# Fitting a minibinder to a 2'-5' RNA ligase

A phenylalanine sat on a loop of our target, with side chains from two of the binder's helices gathered around it. That target was a 2'-5' RNA ligase from Bacillota, and the binder was a helical miniprotein of 77 residues.

The target sequence: MDFQHESYIVLDLPSPVKEKIYDIRDYHKDTLRASLPVEITVAGSSGVGVIEPGQDKEVVFNTIKNIAMNTSPILASFEEVLRFPGTDLFVFTLKNEERFRLLHEEIIKSGIKFKPNKFPYRPYCTLRSRTPISDKEVEEIMGTKLSDEFILDTISIYMVDKIPLNRLYTVKLSGK

The starting binder: MSEAEEELEDAADHILDMIESGADDEDVEEALRRFKDMIQDALYDPDYGGFSPMMLDQFIEEYWFLREMLEARKERQ

Here is the predicted structure of the unmutated complex.
């Protein structure tokens, strides 16, 4: 069975940090982000684009499974809220991006076909991206801190067709 | 890929080519302004201009990267 729609590959955030991100999204009234997974994209935005349709799902899933079996869980924490200049996109950045870049590189050299993307890969977790924001709201979101350490141990593939997004595959990172 | 997605991808690629080929700062600024306006129009559309939310995040990230490239080029001049 082939992919019917564009799909992307992420690390899902665990509880309780996941719920804390949803609380932040809800406080800032981003109804779109409240309906989306809390994740850090590893393939499907920068570095490489989405998984191209027309590929065999089982081949892609087995490829990701093999990568996951050889990848240890990732200890992570957020660095700061970053506002992308000239936009209303606010994200948490990661204190250490190295493990994310390594996983990204393993995925892009795996033989899965991705839509090309020349822009360099950068991991982040989105807090808000819709509608104009007031200066007061900017001050509030830019001052948000989240000091939790968390373990990323779940990789998922989401199909982008409609909201809520369809999770096509999920697997644990189980490397040593 | 939709026609709108192709238009935004083409715009981003064009601006990248402009920066790398040494186009005037003023021309790059105008192209960046138009690119940002296209993204913002989609974000304000109830149907996201037909884009997925992830595609819009991608284009916002590309806008930021292109902005950073232009500023870095200005500092070298």
């Amino acid at each position: 069975m082939d992919f019917q729609h564009e799909s992307y590959i992420v690390l899902d955030l665990p509880s309780p940090v996941k719920e804390k991100i949803y609380d932040i999204r809800d406080y800032h009234k981003d109804t779109l982000r409240a309906s989306l997974p809390v994740e850090i994209t590893v393939a499907g935005s920068s570095g490489v684009g989405v998984i191209e349709p027309g590929q065999d799902k089982e081949v892609v899933f087995n490829t990701i499974k093999n990568i996951a079996m050889n990848t240890s869980p990732i200890l992570a924490s957020f660095e700061e809220v970053l506002r992308f200049p000239g936009t209303d996109l606010f994200v948490f950045t990661l204190k250490n991006e190295e493990r994310f870049r390594l996983l990204h590189e393993e995925i892009i050299k795996s033989g899965i076909k991705f839509k090309p993307n020349k822009f360099p890969y950068r991991p982040y977790c989105t807090l808000r991206s819709r509608t104009p924001i007031s200066d007061k709201e900017v001050e509030e979101i830019m001052g948000t801190k989240l000091s939790d350490e968390f373990i990323l141990d779940t990789i998922s593939i989401y199909m982008v067709d409609k909201i809520p997004l369809n999770r096509l595959y999920t697997v644990k990172l189980s490397g040593k | 890929m939709s026609e709108a997605e192709e238009e935004l991808e083409d715009a981003a690629d064009h601006i990248l080519d402009m920066i790398e080929s040494g186009a005037d700062d003023e021309d790059v600024e105008e192209a960046l302004r138009r690119f940002k306006d296209m993204i913002q129009d989609a974000l304000y559309d109830p149907d996201y201009g037909g884009f997925s939310p992830m595609m819009l995040d991608q284009f916002i990230e590309e806008y930021w990267f292109l902005r950073e490239m232009l500023e870095a080029r200005k500092e070298r001049q």

The phenylalanine was target F119. Every structure here was predicted, and every verdict on binding came from scoring those models, not from measurement. Each candidate carried substitutions in the working design, the best binder up to that point, and was compared with it.

## Helix 3 and the end of helix 2

We began with M54→F in binder helix 3, where methionine lay against target Y8, L36 and L165. Predicted binding was essentially unchanged, so methionine stayed. The ring touched Y8 and L165 but not L36, apparently trading one hydrophobic fit for another.

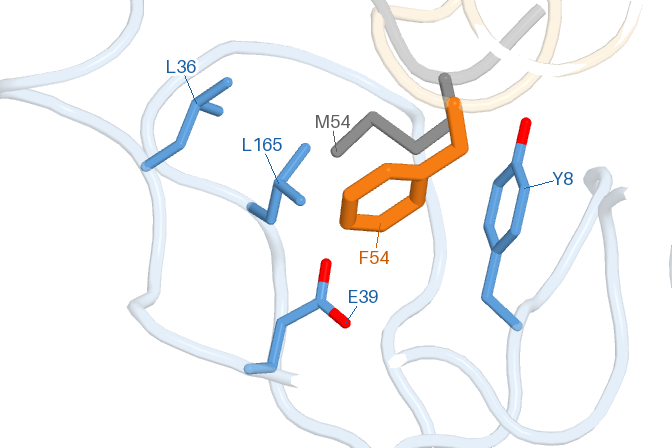
M54→F near target Y8, L36 and L165, with the old side chain gray, the new one orange and target residues blue. Each close-up shows one of several predicted models, with close polar atoms joined by dashes; only those that persist from model to model count as bonds in the text.

Next came Y44→E in helix 2, whose tyrosine rested on target T131 and P132. The modelled interaction got stronger, and this became the working design. Glutamate touched only T131, which binder L43 now reached too. Perhaps the smaller side chain let the helix settle against this loop.

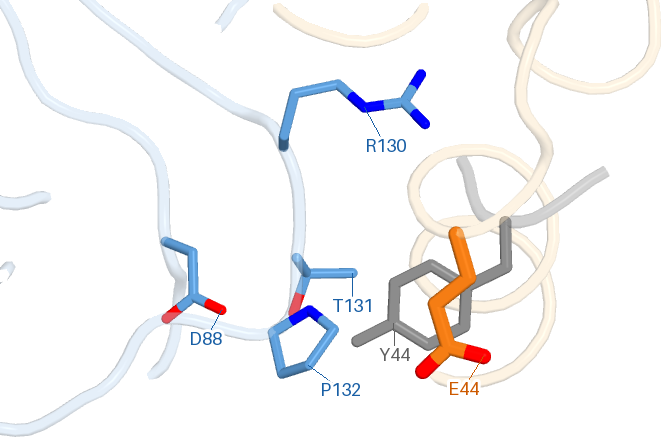
Y44→E beside target R130, T131 and P132.

## The binder's loop and the target's lysine edge

The third candidate combined D17→G, Y48→F and E62→A. Binder D17 had formed a salt bridge with target K118. Y48 had hydrogen-bonded to target D30 and leaned on L32 and R130, while E62 had hydrogen-bonded to target N117 and touched F119. Predicted binding was reduced, and the candidate was dropped. The complex could not be modelled with confidence, so the cause was unclear, though each substitution removed a polar group.

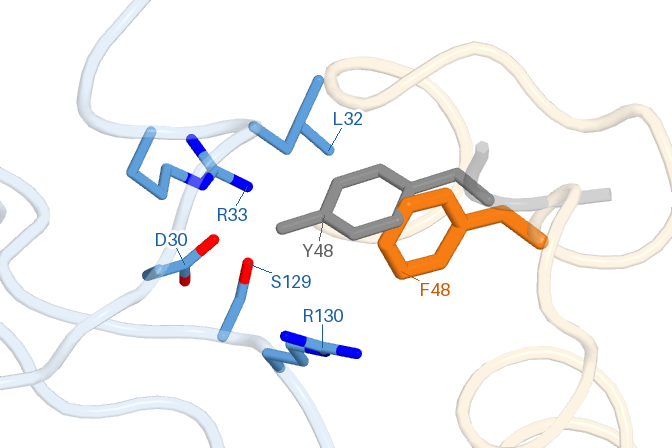
Y48→F among target D30, L32, R33 and R130.

D17→Q changed only the helix 1 partner of target K118. It came out about level by the score, and aspartate remained. Glutamine found no lasting contact, suggesting that this salt bridge contributed little.

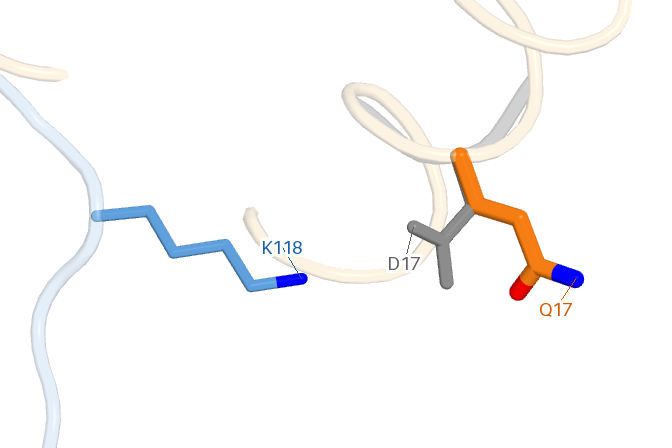
D17→Q next to target K118.

Then came E44→Y, M55→V and E62→N together. The old residues had, respectively, touched target T131, grazed V160, and engaged N117 and F119. This combination was predicted to weaken binding and was set aside. Tyrosine hydrogen-bonded to target D88 and regained P132, valine only brushed target E6, and asparagine lost N117. The earlier comparison at position 44 made tyrosine a suspect, without clearing the other two.

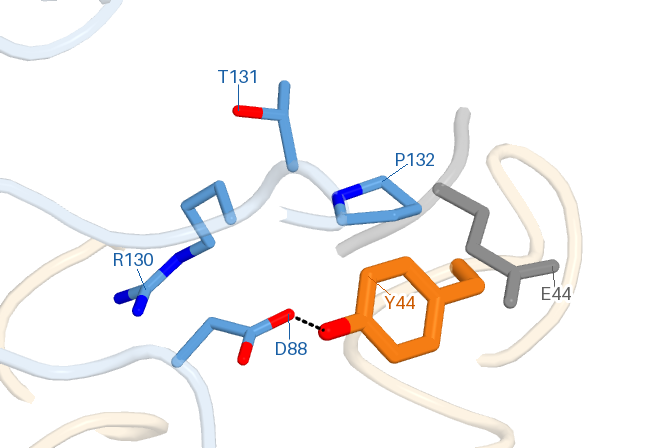
E44→Y near target D88, T131 and P132.

D47→E lengthened a binder loop residue that had no consistent target contact. Predicted binding was weaker, so aspartate stayed. Glutamate found no partner either, but binder L43 and E44 lost target T131, and Y48 lost target L32. The aspartate may have helped shape the loop.

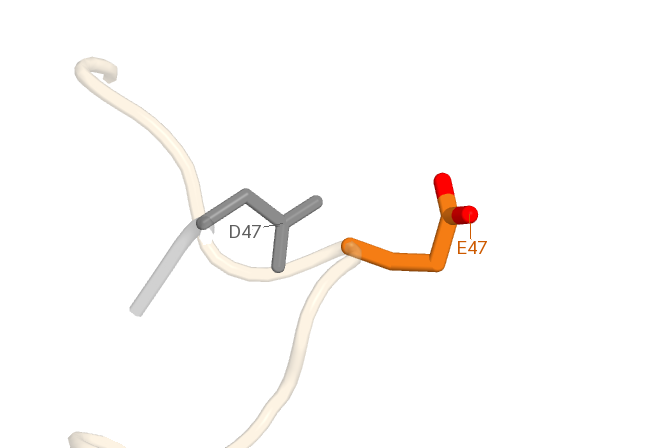
D47→E, with the old binder laid onto the new pose and no target residue near enough to draw.

## The start of helix 3

With M54→H we returned to the methionine, which now contacted just target Y8. The modelled interaction got much stronger, and histidine entered the working design. It packed against Y8 and target T41 and hydrogen-bonded to the backbone of target G44. Binder P53 and M55 also gained target K162 and V160, respectively. The pocket seemed to reward a ring with a polar nitrogen, which neither methionine nor phenylalanine offered.

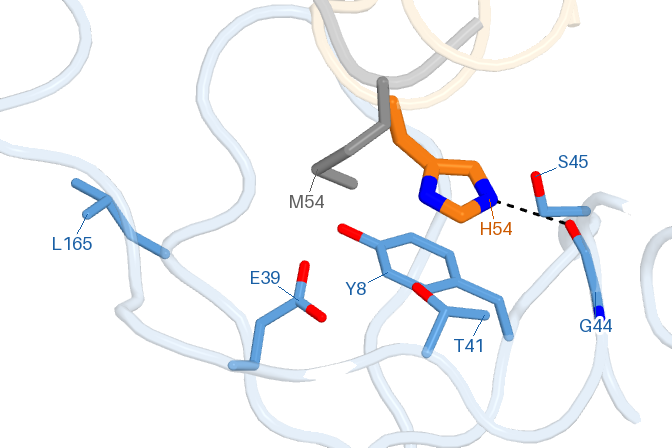
M54→H among target Y8, T41 and G44.

Next door, M55→A shortened the side chain lying on target V160. Predicted binding was sharply reduced, and methionine was retained. Alanine had no steady contact, while binder H54 lost target T41 and P53 lost target K162. Methionine's long hydrophobic chain probably braced this end of the helix.

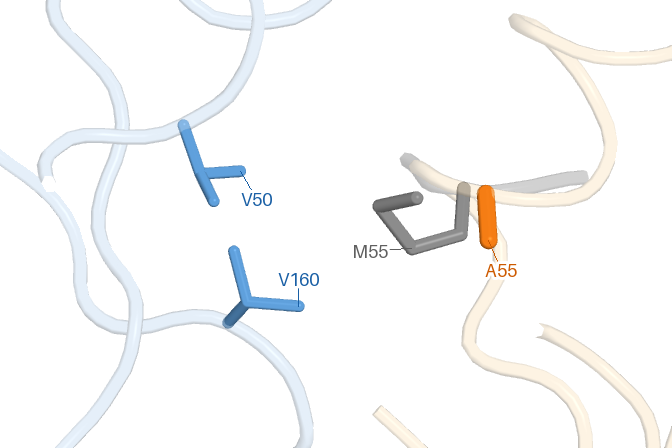
M55→A opposite target V50 and V160.

## The target loops around T131 and P85

One candidate joined L43→M, P46→E and W64→A. Leucine had touched target S129 and T131, proline had skimmed R130, and tryptophan had covered F84 and P85. It was superior by the score and became the working design. Methionine added target D88 and R130, plus a backbone-to-backbone hydrogen bond with T131. The backbone of binder E46 bonded to R130, and alanine still touched F84 and P85. A closer fit along the T131 loop was a plausible reason, but no substitution could be credited alone.

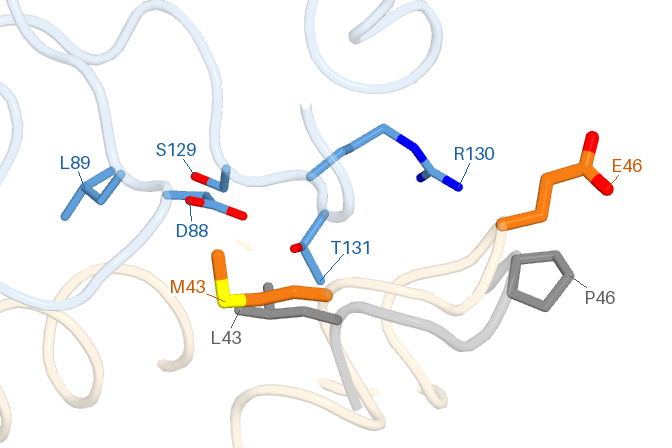
L43→M and P46→E along target D88, S129, R130 and T131.

M43→Q replaced that newly placed methionine, and I60→A trimmed a helix 3 residue resting on target T87 and L89. Predicted binding was improved, and both were carried forward. Glutamine kept the backbone bond and added hydrogen bonds to target S129 and T131, hydroxyl-bearing residues well suited to an amide. Alanine retained its neighbours, and binder D57 reached L89. Better polar pairing, less crowding, or both may have helped.

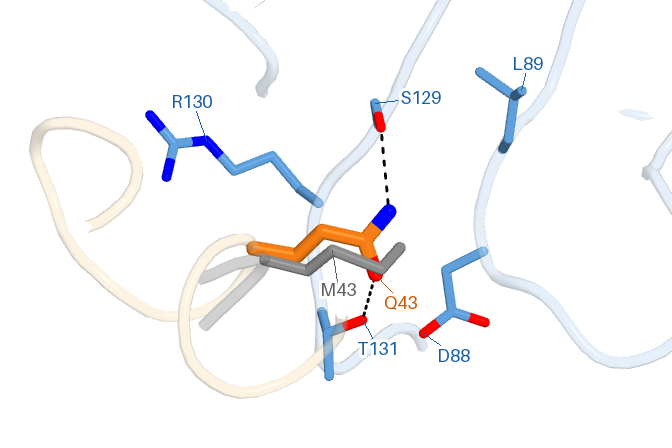
M43→Q beside target S129, R130 and T131.

## Along the face of helix 3

P53→A, E61→R and A64→F came together. Proline had sat against target L36 and I163, and alanine against F84 and P85. Glutamate had hydrogen-bonded to target S46 and Y124 and touched F84. Predicted binding was weaker, and none was adopted. A53 only grazed target R33 and L36, while F64 gained no new partner. Arginine kept S46 but exchanged the Y124 hydrogen bond for one to the target P120 backbone. Lost packing or the charge reversal could have been responsible.

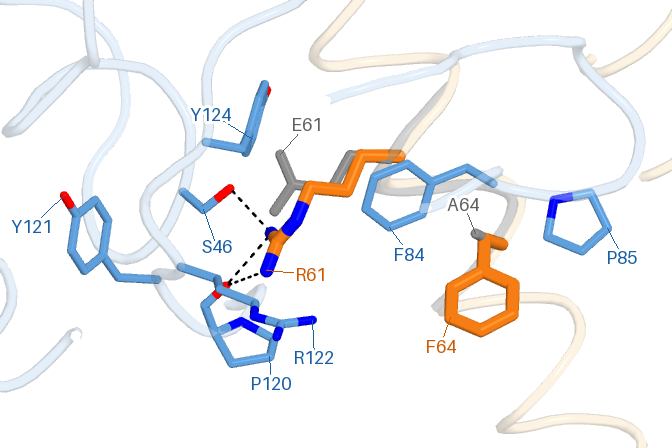
E61→R and A64→F near target S46, F84, P85, P120 and Y124.

Another candidate carried Q40→R, S52→N and D57→V. Glutamine had lightly touched target D88 and T131, and serine V160, D161 and K162. Aspartate had paired with target R33, hydrogen-bonded to T126 and S129, and touched L89. The modelled interaction got weaker, so the working design stood. Arginine gained a salt bridge with D88, and asparagine bonded to the D161 backbone. Valine, however, offered only packing on target L89 and Y124, and binder Q43 lost its side-chain hydrogen bonds. Those polar losses probably outweighed the gains.

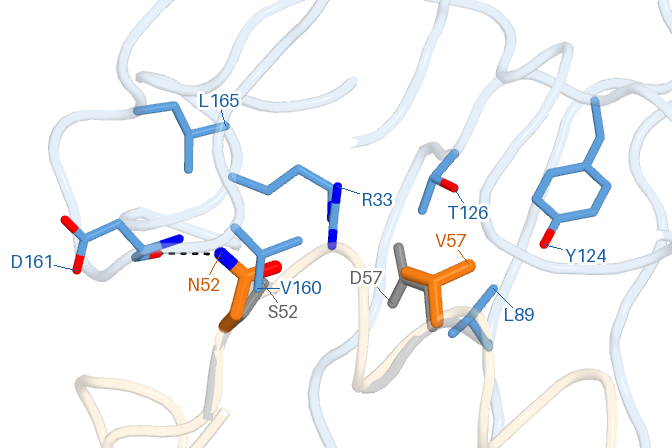
D57→V and S52→N with target R33, L89, T126, V160 and D161.

## Outer contacts and the binder's loop

E9→D shortened the helix 1 residue that packed and formed a salt bridge with target K115, while E68→R replaced a helix 3 residue touching target P85. Predicted binding held about steady, and neither was kept. Aspartate preserved the salt bridge and arginine made no regular contact, suggesting some tolerance at these edges.

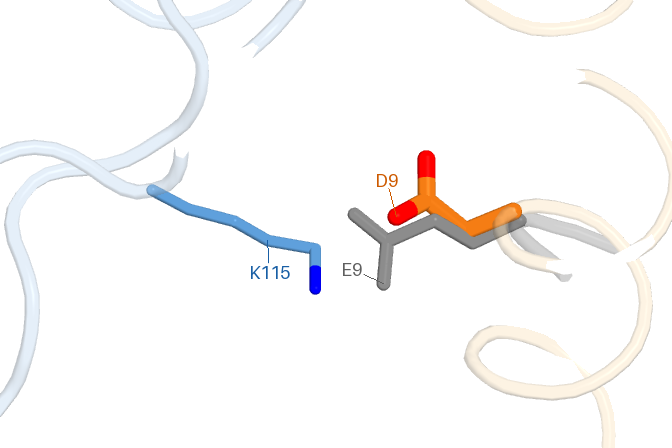
E9→D facing target K115.

D47→E, at the loop position without a target partner, was then paired with A64→V, over target F84 and P85. The pair was inferior by the score and was discarded. Valine kept the same neighbours and glutamate again had none, while binder Q43 lost side-chain hydrogen bonds to target S129 and T131. Since D47→E had already cost something alone, valine could not be singled out.

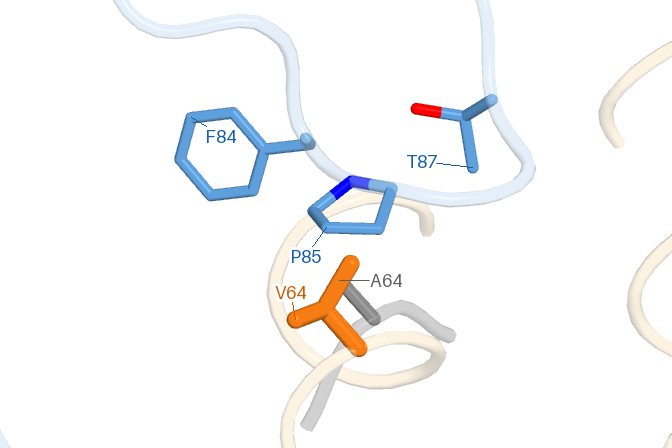
A64→V beside target F84, P85 and T87.

Next were E46→W, Y48→D and A60→T. The E46 backbone had bonded to target R130, and A60 had touched T87 and L89. Y48 had packed on target L32 and R130 and hydrogen-bonded to D30, R33 and the S129 backbone. Predicted binding was reduced, and the working design stayed. Tryptophan lay on target L32 and I163 without the R130 bond, threonine kept alanine's partners, and aspartate had no stable contact. Losing the tyrosine's network was a likely cause, though it was not tested separately.

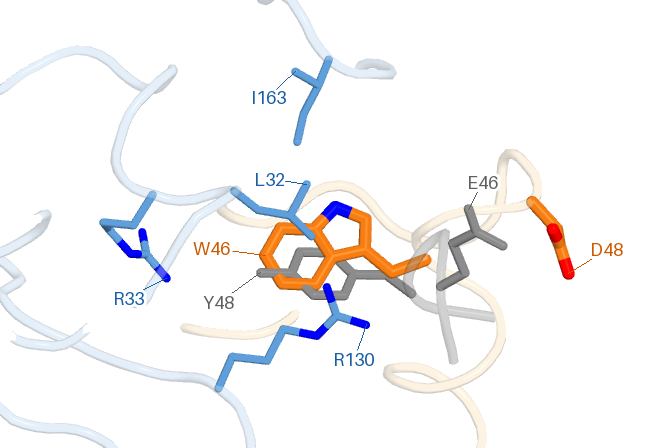
Y48→D and E46→W near target L32, R33, R130 and I163, with the old binder laid onto the new pose.

## The Y8 pocket and the binder's N-terminus

H54→M put methionine back where histidine met target Y8, T41 and the G44 backbone. This was predicted to weaken binding, so histidine remained. Methionine touched Y8 and target L165 but made no hydrogen bond, and binder M55 lost target V160. That again pointed to the value of a polar ring here.

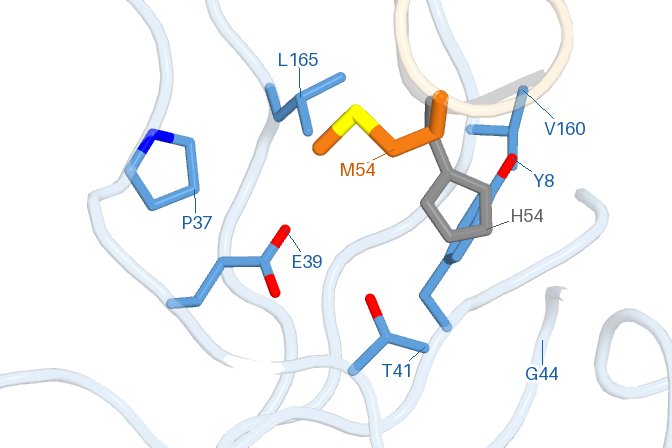
H54→M among target Y8, T41, G44 and L165.

M1→R altered the binder's first residue, whose backbone hydrogen-bonded to target E6. Predicted binding barely moved, and methionine stayed. Arginine formed a salt bridge with E6 but also approached the positive target K115, so attraction and repulsion may have cancelled.

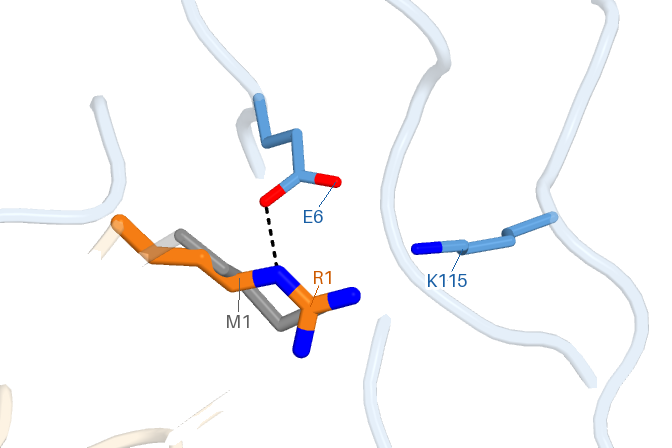
M1→R with target E6 and K115.

## What this target wants

The best design was the candidate that introduced M43→Q and I60→A. Relative to the start, it carried L43→Q, Y44→E, P46→E, M54→H, I60→A and W64→A. Its predicted binding was far stronger, and its interface was modelled with confidence.

Its sequence: MSEAEEELEDAADHILDMIESGADDEDVEEALRRFKDMIQDAQEDEDYGGFSPHMLDQFAEEYAFLREMLEARKERQ

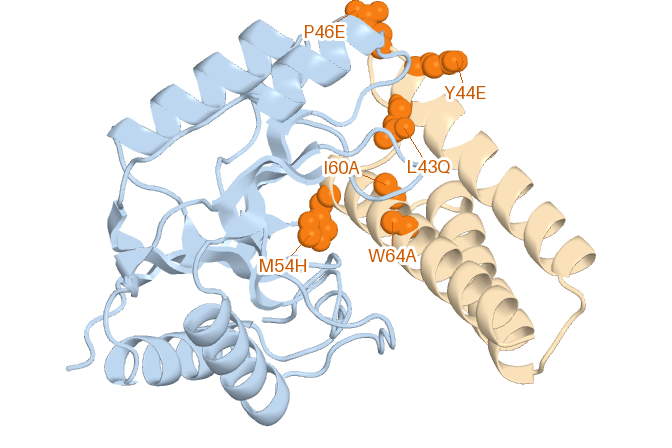
The final complex, with the target pale blue, the binder pale orange and side chains that differ from the start as orange spheres.

The predictions most clearly favored histidine at binder position 54, reaching target Y8, T41 and the G44 backbone, with a long hydrophobic methionine at 55 against target V160. They also preferred glutamate to tyrosine at 44, and aspartate to glutamate at 47.

Combined substitutions gave less certain support to an amide at 43 for target S129 and T131, and tyrosine at 48 for target D30, L32 and R33. The same held for proline at 53, acidic residues at 57 and 61 for target R33, T126, S46 and Y124, and small side chains at 60 and 64. Binder A12, L16, E62, F65 and L66 enclosed target F119, although the hydrophobic members of that group were never varied.

Changing salt bridges at binder positions 1 and 17 made little predicted difference. The models argued against shortening M55, lengthening D47, or giving up the hydrogen bonds at 48, 54 and 57 for contacts elsewhere.